# Minibinder design review: a Mesorhizobium HEPN domain-containing protein

The target is a HEPN domain-containing protein from Mesorhizobium.

Target sequence: MGDAAAKKPKVIHGKDMTAYGVFCLAQTYRMSADALGQIGPQMSDHPRRLLYFQALENYLRSFQLLGGTTPEDVRDYNHNFAARLTACKALGLQLPKEVQDFIQSPKRSKEYVRIRYDYRLDKQGVPWQAERTMERLRAVVAEVEKAVDVTVQASNPEFIMLADIKLTKISASGP

Starting minibinder: GLSYKEIAEKALDFAEKFVTEKEKKYIEILRKRFGVKSEEELEDFVDRVGIFIEDKDYEELMKKVEELKQ

Folding the sequences together gives this model.
């Protein structure tokens, strides 16, 4: 699979490598959620929504790690997006106000937990689609990715972003 | 005062103005499938409605729910 001879030097081993790995994981979640958007309304939007929330969480976790927060302390935030954002802002993360408001809303943490259990349209097969809030979430994730990437690039300019390595098209092949 | 079930039904009536025509079918599924017997169940119910509505409208829904509790 991977060819070590073709790889550039990547994340330096240690806690900084963990932060870069978490950033890459977040990008994988975001790209997977994007790919699910291409399938159309044949399924509940909850799995796609969950993947965007996982991306959001991991982008913020990556920023905490880059700022020196220990992995244990990062884990202690659980799914509390408002507290995690507050910590990221104290470490210097800059985001537009509307993005901050979205993340800080009590609705976010509740939604992230809730969607794992509430997508049942099982007997009718009618997919749950909340298109307007999905697009808002997608846009917020994109803004957070961009903001965190600034710090990733400043901390390790040789870091190769996952987005520069295209996902396999088999799962995303057209309509 | 109103029972929690009555509050939930009035909250859904209020929330219908915040959803699209396509989303009204999901509101009706919520109406049919949930019995609401406590404040905790009411809060969970309203949170489920929140998935479909934007944050500003959700804040109005929450205000309406608090009004109905009085």
């Amino acid at each position: 699979m991977g060819d070590a001879a073709a790889k550039k030097p990547k994340v330096i081993h240690g806690k900084d490598m963990t932060a870069y790995g978490v950033f890459c994981l977040a990008q994988t979640y975001r790209m997977s959620a994007d790919a699910l958007g291409q399938i159309g309304p044949q399924m509940s939007d909850h799995p796609r929504r969950l993947l965007y929330f996982q991306a959001l969480e991991n982008y913020l976790r990556s920023f905490q790690l880059l700022g020196g927060t220990t992995p244990e302390d990062v884990r202690d935030y659980n799914h509390n997006f408002a507290a995690r954002l507050t910590a990221c802002k104290a470490l210097g993360l800059q985001l537009p106000k509307e993005v901050q408001d979205f993340i800080q809303s009590p609705k976010r943490s509740k939604e992230y937990v809730r969607i794992r259990y509430d997508y049942r349209l099982d007997k009718q097969g009618v997919p749950w689609q909340a298109e307007r809030t999905m697009e808002r979430l997608r846009a917020v994730v994109a803004e957070v990715e961009k903001a965190v990437d600034v710090t990733v690039q400043a901390s390790n300019p040789e870091f190769i972003m996952l987005a520069d390595i295209k996902l396999t098209k088999i799962s995303a092949s057209g309509p | 005062g109103l029972s929690y079930k009555e509050i939930a039904e009035k909250a859904l009536d209020f929330a219908e103005k915040f959803v699209t025509e396509k989303e009204k079918k999901y509101i009706e599924i919520l109406r049919k499938r949930f019995g609401v017997k406590s404040e905790e169940e009411l809060e969970d119910f309203v949170d489920r409605v929140g998935i479909f509505i934007e944050d500003k409208d959700y804040e109005e829904l929450m205000k309406k729910v608090e009004e109905l509790k009085q």

All structures and binding outcomes here are computed predictions, not experimental measurements.

## 1. Tyr26 to Val and Arg48 to Asn

When it comes to mutating binder Tyr26 to Val and Arg48 to Asn, predicted binding gets worse. Tyr26 lies against target Pro127, Trp128 and Gln129 and hydrogen-bonds to that loop's backbone, whereas valine keeps only the Trp128 contact. Asn48 trades a salt bridge with target Asp118 for a hydrogen bond. Either loss could matter, and the starting sequence remains the working design.

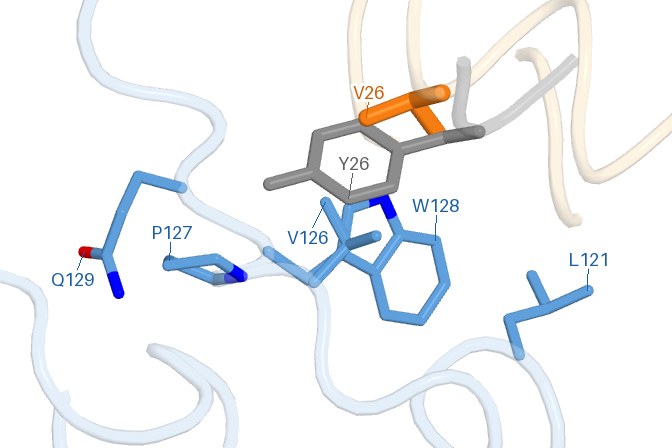
Tyr26 to Val beside target Pro127, Trp128 and Gln129, with the old side chain gray, the new one orange and target residues blue. Here and below, any dashes link polar atoms that lie close in one sampled model; a bond that most other predictions lack is treated as absent in the text.

## 2. Arg33 to Tyr and Lys37 to Val

Modeling suggests that Arg33 to Tyr with Lys37 to Val greatly loosens binding relative to the working design. Binder Arg33 forms a salt bridge with target Asp122, while binder Lys37 has no steady partner. Losing that charge pair is a plausible cause, but the variant cannot be placed reliably.

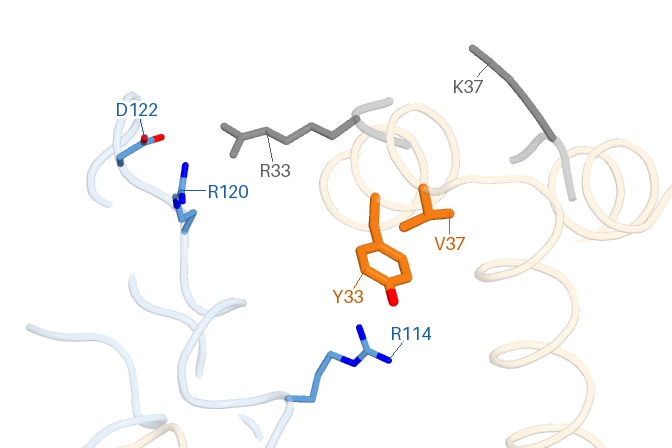
Arg33 to Tyr and Lys37 to Val, overlaid on the earlier pose near target Arg114, Arg120 and Asp122.

## 3. Ile53 to Val and Asp55 to Glu

For Ile53 to Val with Asp55 to Glu, the predicted effect on binding is unfavorable. Binder position 53 keeps its backbone hydrogen bond to target Lys107. Asp55 pairs with both target Lys107 and Arg108, but the longer glutamate keeps only the Arg108 bridge and hydrogen-bonds to target Ser105. The acid's reach may therefore matter.

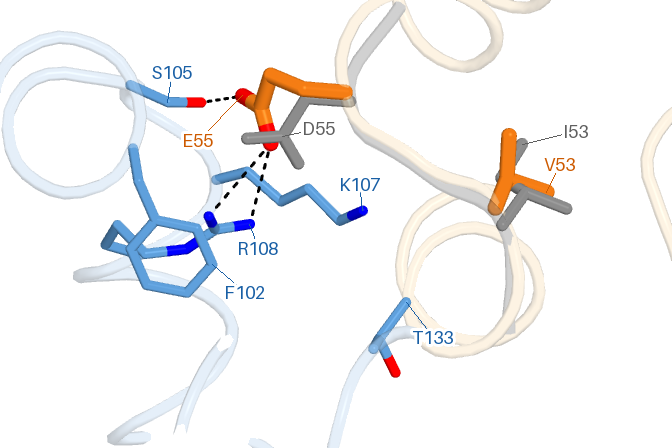
Ile53 to Val and Asp55 to Glu near target Ser105, Lys107 and Arg108.

## 4. Asp47 to Asn and Phe52 to Val

Following Asp47 to Asn and Phe52 to Val, the target is expected to be bound far worse than by the working design. The mutations remove the charge that pairs with target Lys110 and Arg114 and the ring that rests on target Trp128 and Ala130. No dependable complex emerges, and their costs cannot be separated.

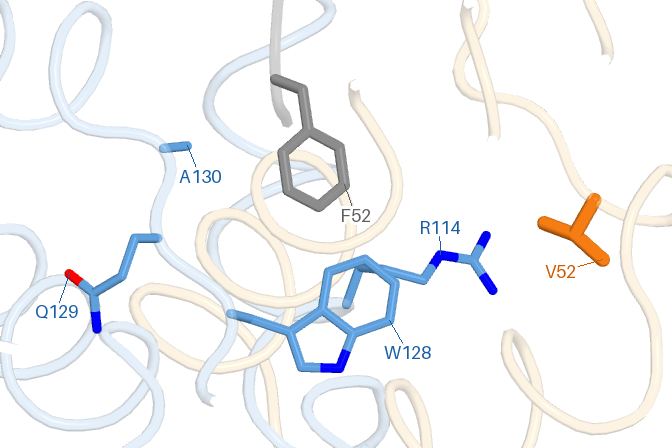
Phe52 to Val, overlaid on the earlier pose near target Trp128 and Ala130.

## 5. Glu23 to Tyr

With Glu23 to Tyr, computed binding comes out far weaker. Glu23, in the binder's second helix, forms a salt bridge with target Arg132. A neutral ring cannot replace that charge and may fit poorly, though the variant's position is too uncertain to tell.

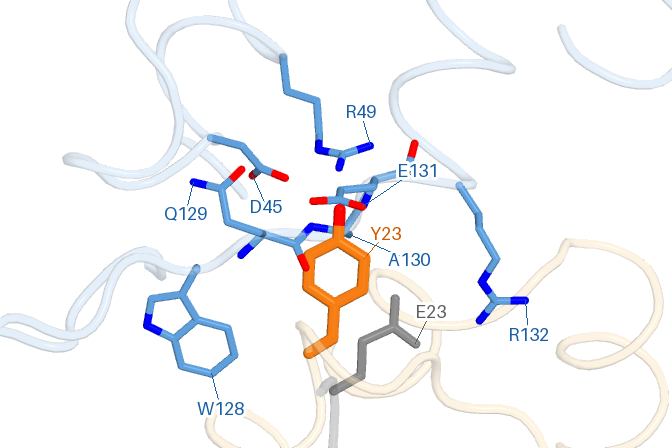
Glu23 to Tyr, overlaid on the earlier pose near target Ala130, Glu131 and Arg132.

## 6. Phe52 to Leu and Ile53 to Pro

The variant with Phe52 to Leu and Ile53 to Pro looks like a far worse binder in prediction. It finds no convincing placement. Leucine may cover target Trp128 and Ala130 less well, while proline, rigid and lacking an amide hydrogen, may disrupt the backbone bond to target Lys107.

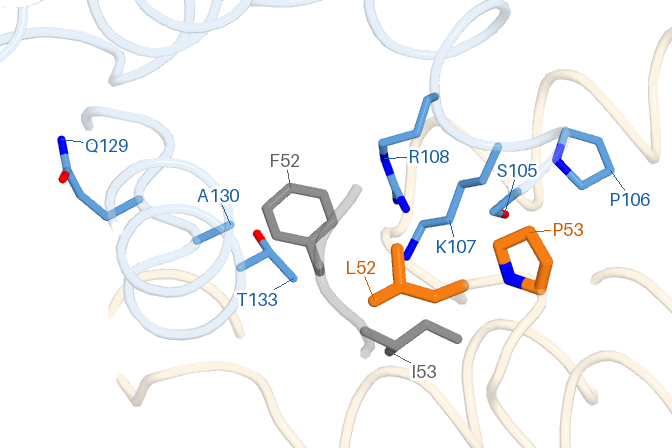
Phe52 to Leu and Ile53 to Pro, overlaid on the earlier pose near target Lys107, Ala130 and Thr133.

## 7. Glu23 to Gln

As for Glu23 to Gln, predicted binding gets worse. Glutamine gives up the bridge to target Arg132 and only grazes target Gln129 and Ala130. Binder Thr20, Lys22 and Asp44 also lose contacts. Because glutamine is nearly glutamate's size, this result, alongside the tyrosine one, points to a need for negative charge.

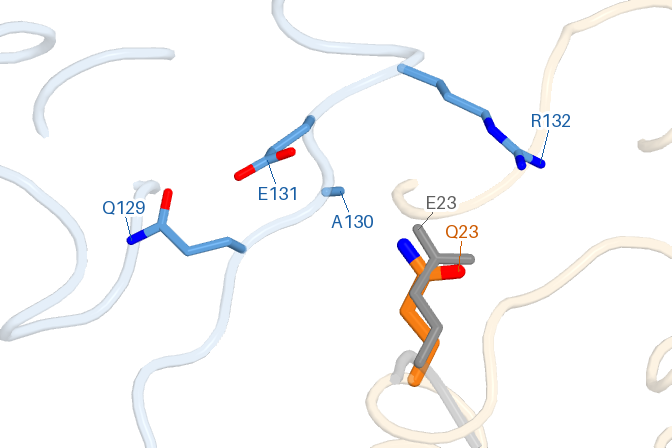
Glu23 to Gln near target Gln129, Ala130 and Arg132.

## 8. Arg48 to Tyr

The modeled complex suggests that Arg48 to Tyr tightens binding. Arg48, in the binder's third helix, pairs with target Asp118 but sits close to the positive target Arg114. Tyrosine hydrogen-bonds to Asp118 and packs against both residues and target Leu121. Replacing repulsion with packing probably explains the gain, even though binder Asp47 loses its bridge to target Lys110. Tyr48 joins the working design.

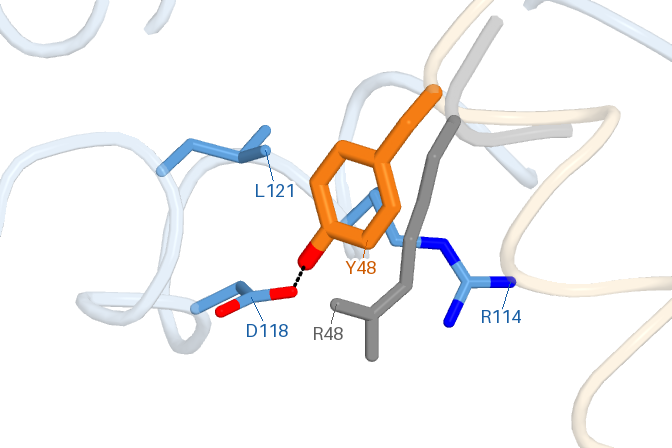
Arg48 to Tyr near target Arg114, Asp118 and Leu121.

## 9. Tyr48 to His

For Tyr48 to His, the computed effect on binding is about neutral. Histidine still lies against target Arg114 but loses target Asp118 and Leu121. A largely uncharged ring beside Arg114 may thus matter more than those extra contacts. The working design keeps Tyr48.

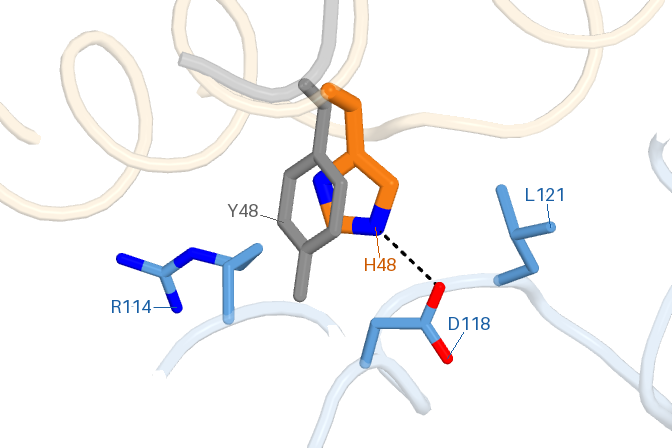
Tyr48 to His near target Arg114, Asp118 and Leu121.

## 10. Asp44 to Glu

Following Asp44 to Glu, the target is predicted to be bound better than by the working design. Both acids pack against target Arg114, but glutamate moves the salt bridge from there to target Arg120, and binder Asp47 gains packing against Arg114. The extra length seems to spread the binder's acids over two arginines. Glu44 is carried forward.

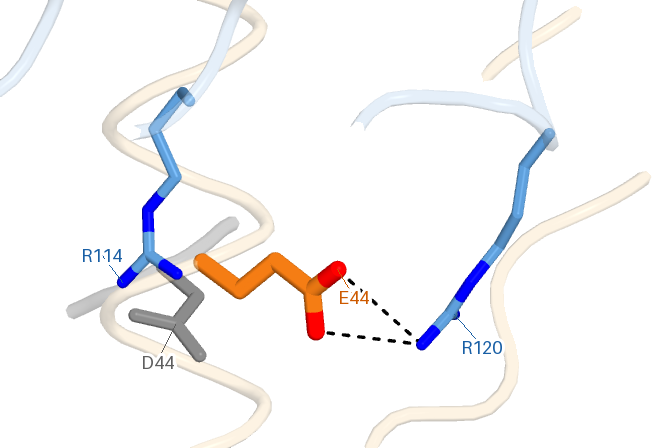
Asp44 to Glu near target Arg114 and Arg120.

## 11. Asp47 to Ser and Phe52 to Ser

With Asp47 to Ser and Phe52 to Ser, modeled binding comes out weaker. Ser47 reduces the salt bridge with target Arg114 to a hydrogen bond, and Ser52 replaces packing against target Trp128 and Ala130 with a hydrogen bond to Trp128. Small polar groups appear to be incomplete substitutes. The contacts do not explain why the penalty is milder than for asparagine and valine here.

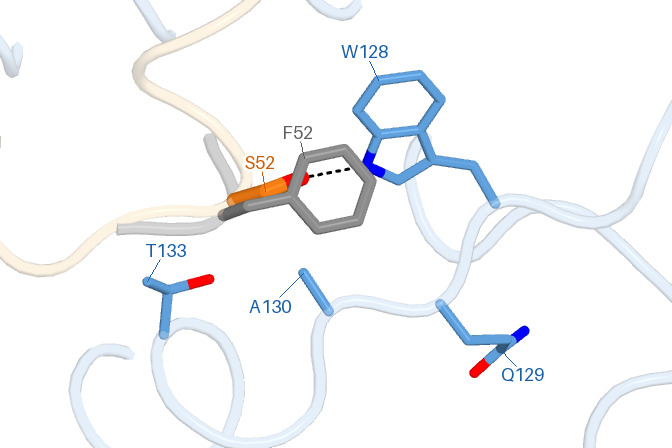
Phe52 to Ser near target Trp128 and Ala130.

## 12. Phe34 to Met and Glu54 to Met

The variant with Phe34 to Met and Glu54 to Met looks like a far better binder in the model. Binder position 54 exchanges a salt bridge with target Arg132 for packing across target Arg132, Thr133 and Arg136, plausibly because flexible methionine suits the arginines' hydrocarbon stems.

Met34 only brushes target Tyr119 and Arg120, where phenylalanine has no steady contact, but binder Leu30 gains packing and binder Arg33 and Gly35 gain backbone hydrogen bonds with that target loop. Neither mutation can be credited alone, and both enter the working design.

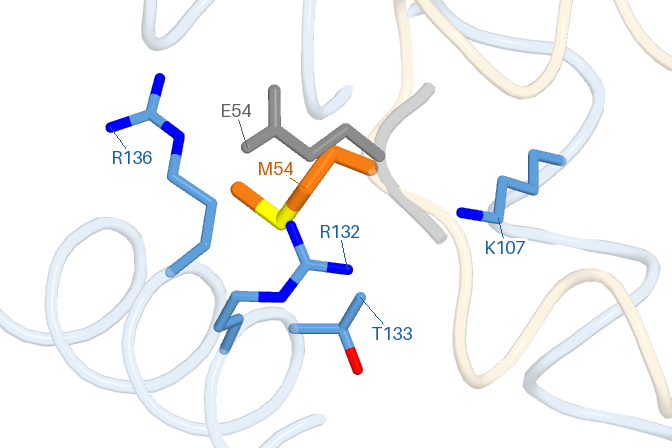
Glu54 to Met near target Arg132, Thr133 and Arg136.

## 13. Asp55 to Ile

When it comes to Asp55 to Ile, predicted binding gets much worse. Isoleucine cannot form aspartate's salt bridges with target Lys107 and Arg108, and no reliable complex results. Unlike neighboring position 54, this binder site appears to need its acid.

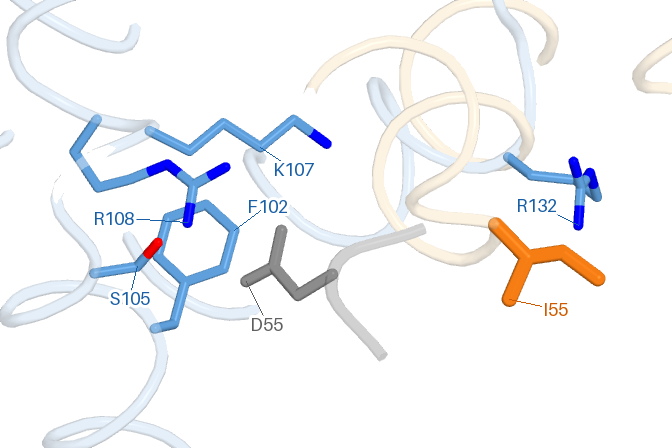
Asp55 to Ile, overlaid on the earlier pose near target Lys107 and Arg108.

## 14. Glu43 to Val and Tyr58 to Ala

The modeled complex suggests that Glu43 to Val with Tyr58 to Ala loosens binding sharply. Binder position 43 loses only a glancing contact with target Arg114, whereas alanine gives up most of Tyr58's packing against target Lys107. The missing ring is the likelier cause, but it is not tested alone, and binder Ile29, Arg33 and Glu44 also lose packing contacts.

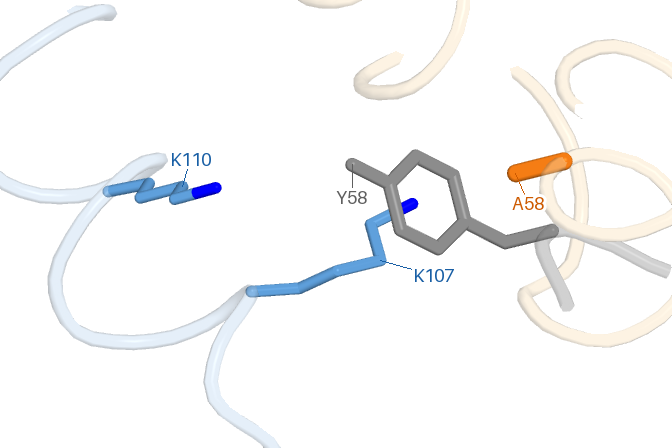
Tyr58 to Ala near target Lys107 and Lys110.

## 15. Tyr48 to Arg and Ile51 to Pro

For Tyr48 to Arg with Ile51 to Pro, the binding prediction is strongly unfavorable. Arginine regains the bridge to target Asp118 but forfeits tyrosine's packing, which now includes target His46, Arg114 and Tyr119. Proline keeps the backbone bond to target Thr133 but rests on Arg114, abandoning isoleucine's contacts with target Arg49, Glu111 and Ile115. Both losses probably contribute.

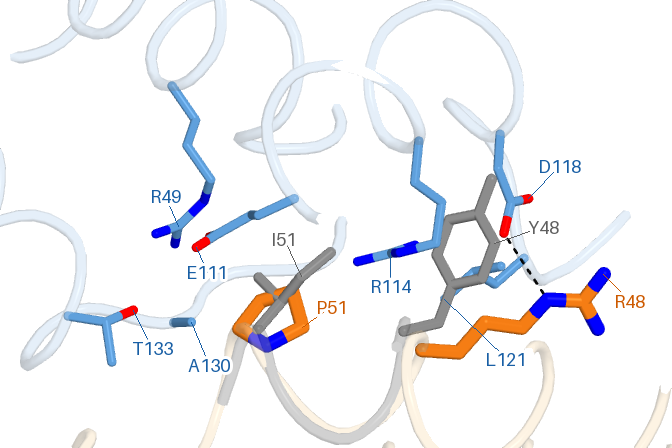
Tyr48 to Arg and Ile51 to Pro near target Arg49, Glu111, Arg114 and Asp118.

## 16. Phe52 to Lys

Following Phe52 to Lys, the target is expected to be bound far worse. Lysine still touches target Trp128 and Ala130 and adds polar contacts, including a salt bridge with target Asp45. However, its charge approaches target Arg49, and binder Glu23 loses its bridge to target Arg132. Repulsion and the cost of burying a charge probably outweigh the new bonds.

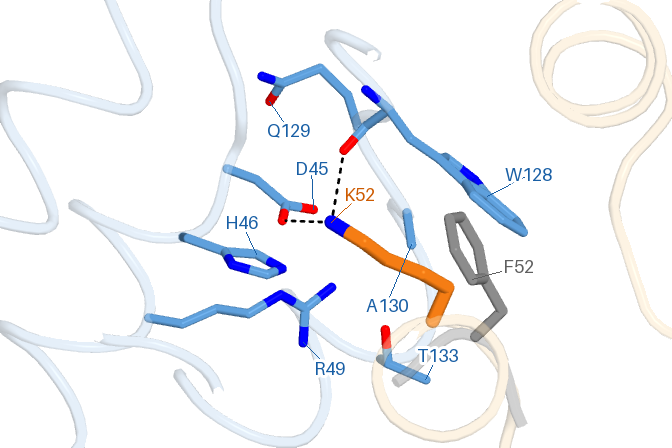
Phe52 to Lys near target Asp45, Arg49, Trp128 and Ala130.

## What this target wants from a binder

The best design overall carries Phe34 to Met, Asp44 to Glu, Arg48 to Tyr and Glu54 to Met, and is predicted to bind far better than the start, with a confidently modeled interface.

Final minibinder: GLSYKEIAEKALDFAEKFVTEKEKKYIEILRKRMGVKSEEELEEFVDYVGIFIMDKDYEELMKKVEELKQ

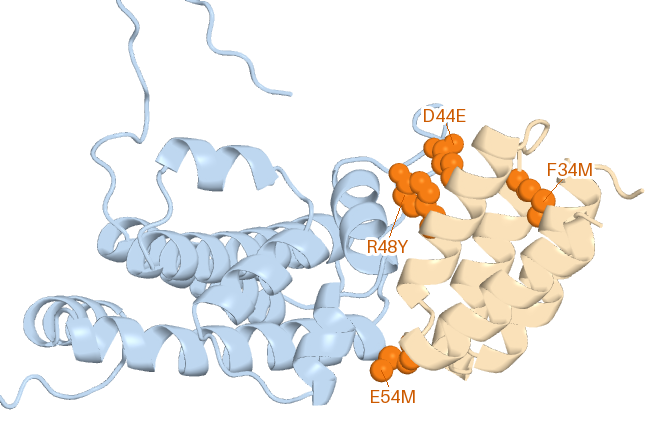
The final complex, with the target pale blue, the binder pale orange and the mutated side chains as orange spheres.

The predictions favor well-placed acids against this positively charged surface: binder Glu23 for target Arg132, binder Asp55 for target Lys107 and Arg108, and glutamate over aspartate at binder position 44. Binder Asp47 also pairs with target Arg114, though its value is never isolated.

They also favor broad packing, with a ring at binder position 48 against target Arg114 and binder Phe52 against target Trp128 and Ala130. Paired mutations lend less direct support to binder Tyr26, Ile51 and Tyr58, and to methionines at binder positions 34 and 54.

The predictions argue against removing the binder's charge at 23 or 55, placing positive charge at 48 or 52 beside target arginines, and, more tentatively, trading the interface rings for small side chains or putting proline at 51 or 53. A salt bridge alone is a poor guide, since the favored design gives up bridges at binder positions 48 and 54 in exchange for packing.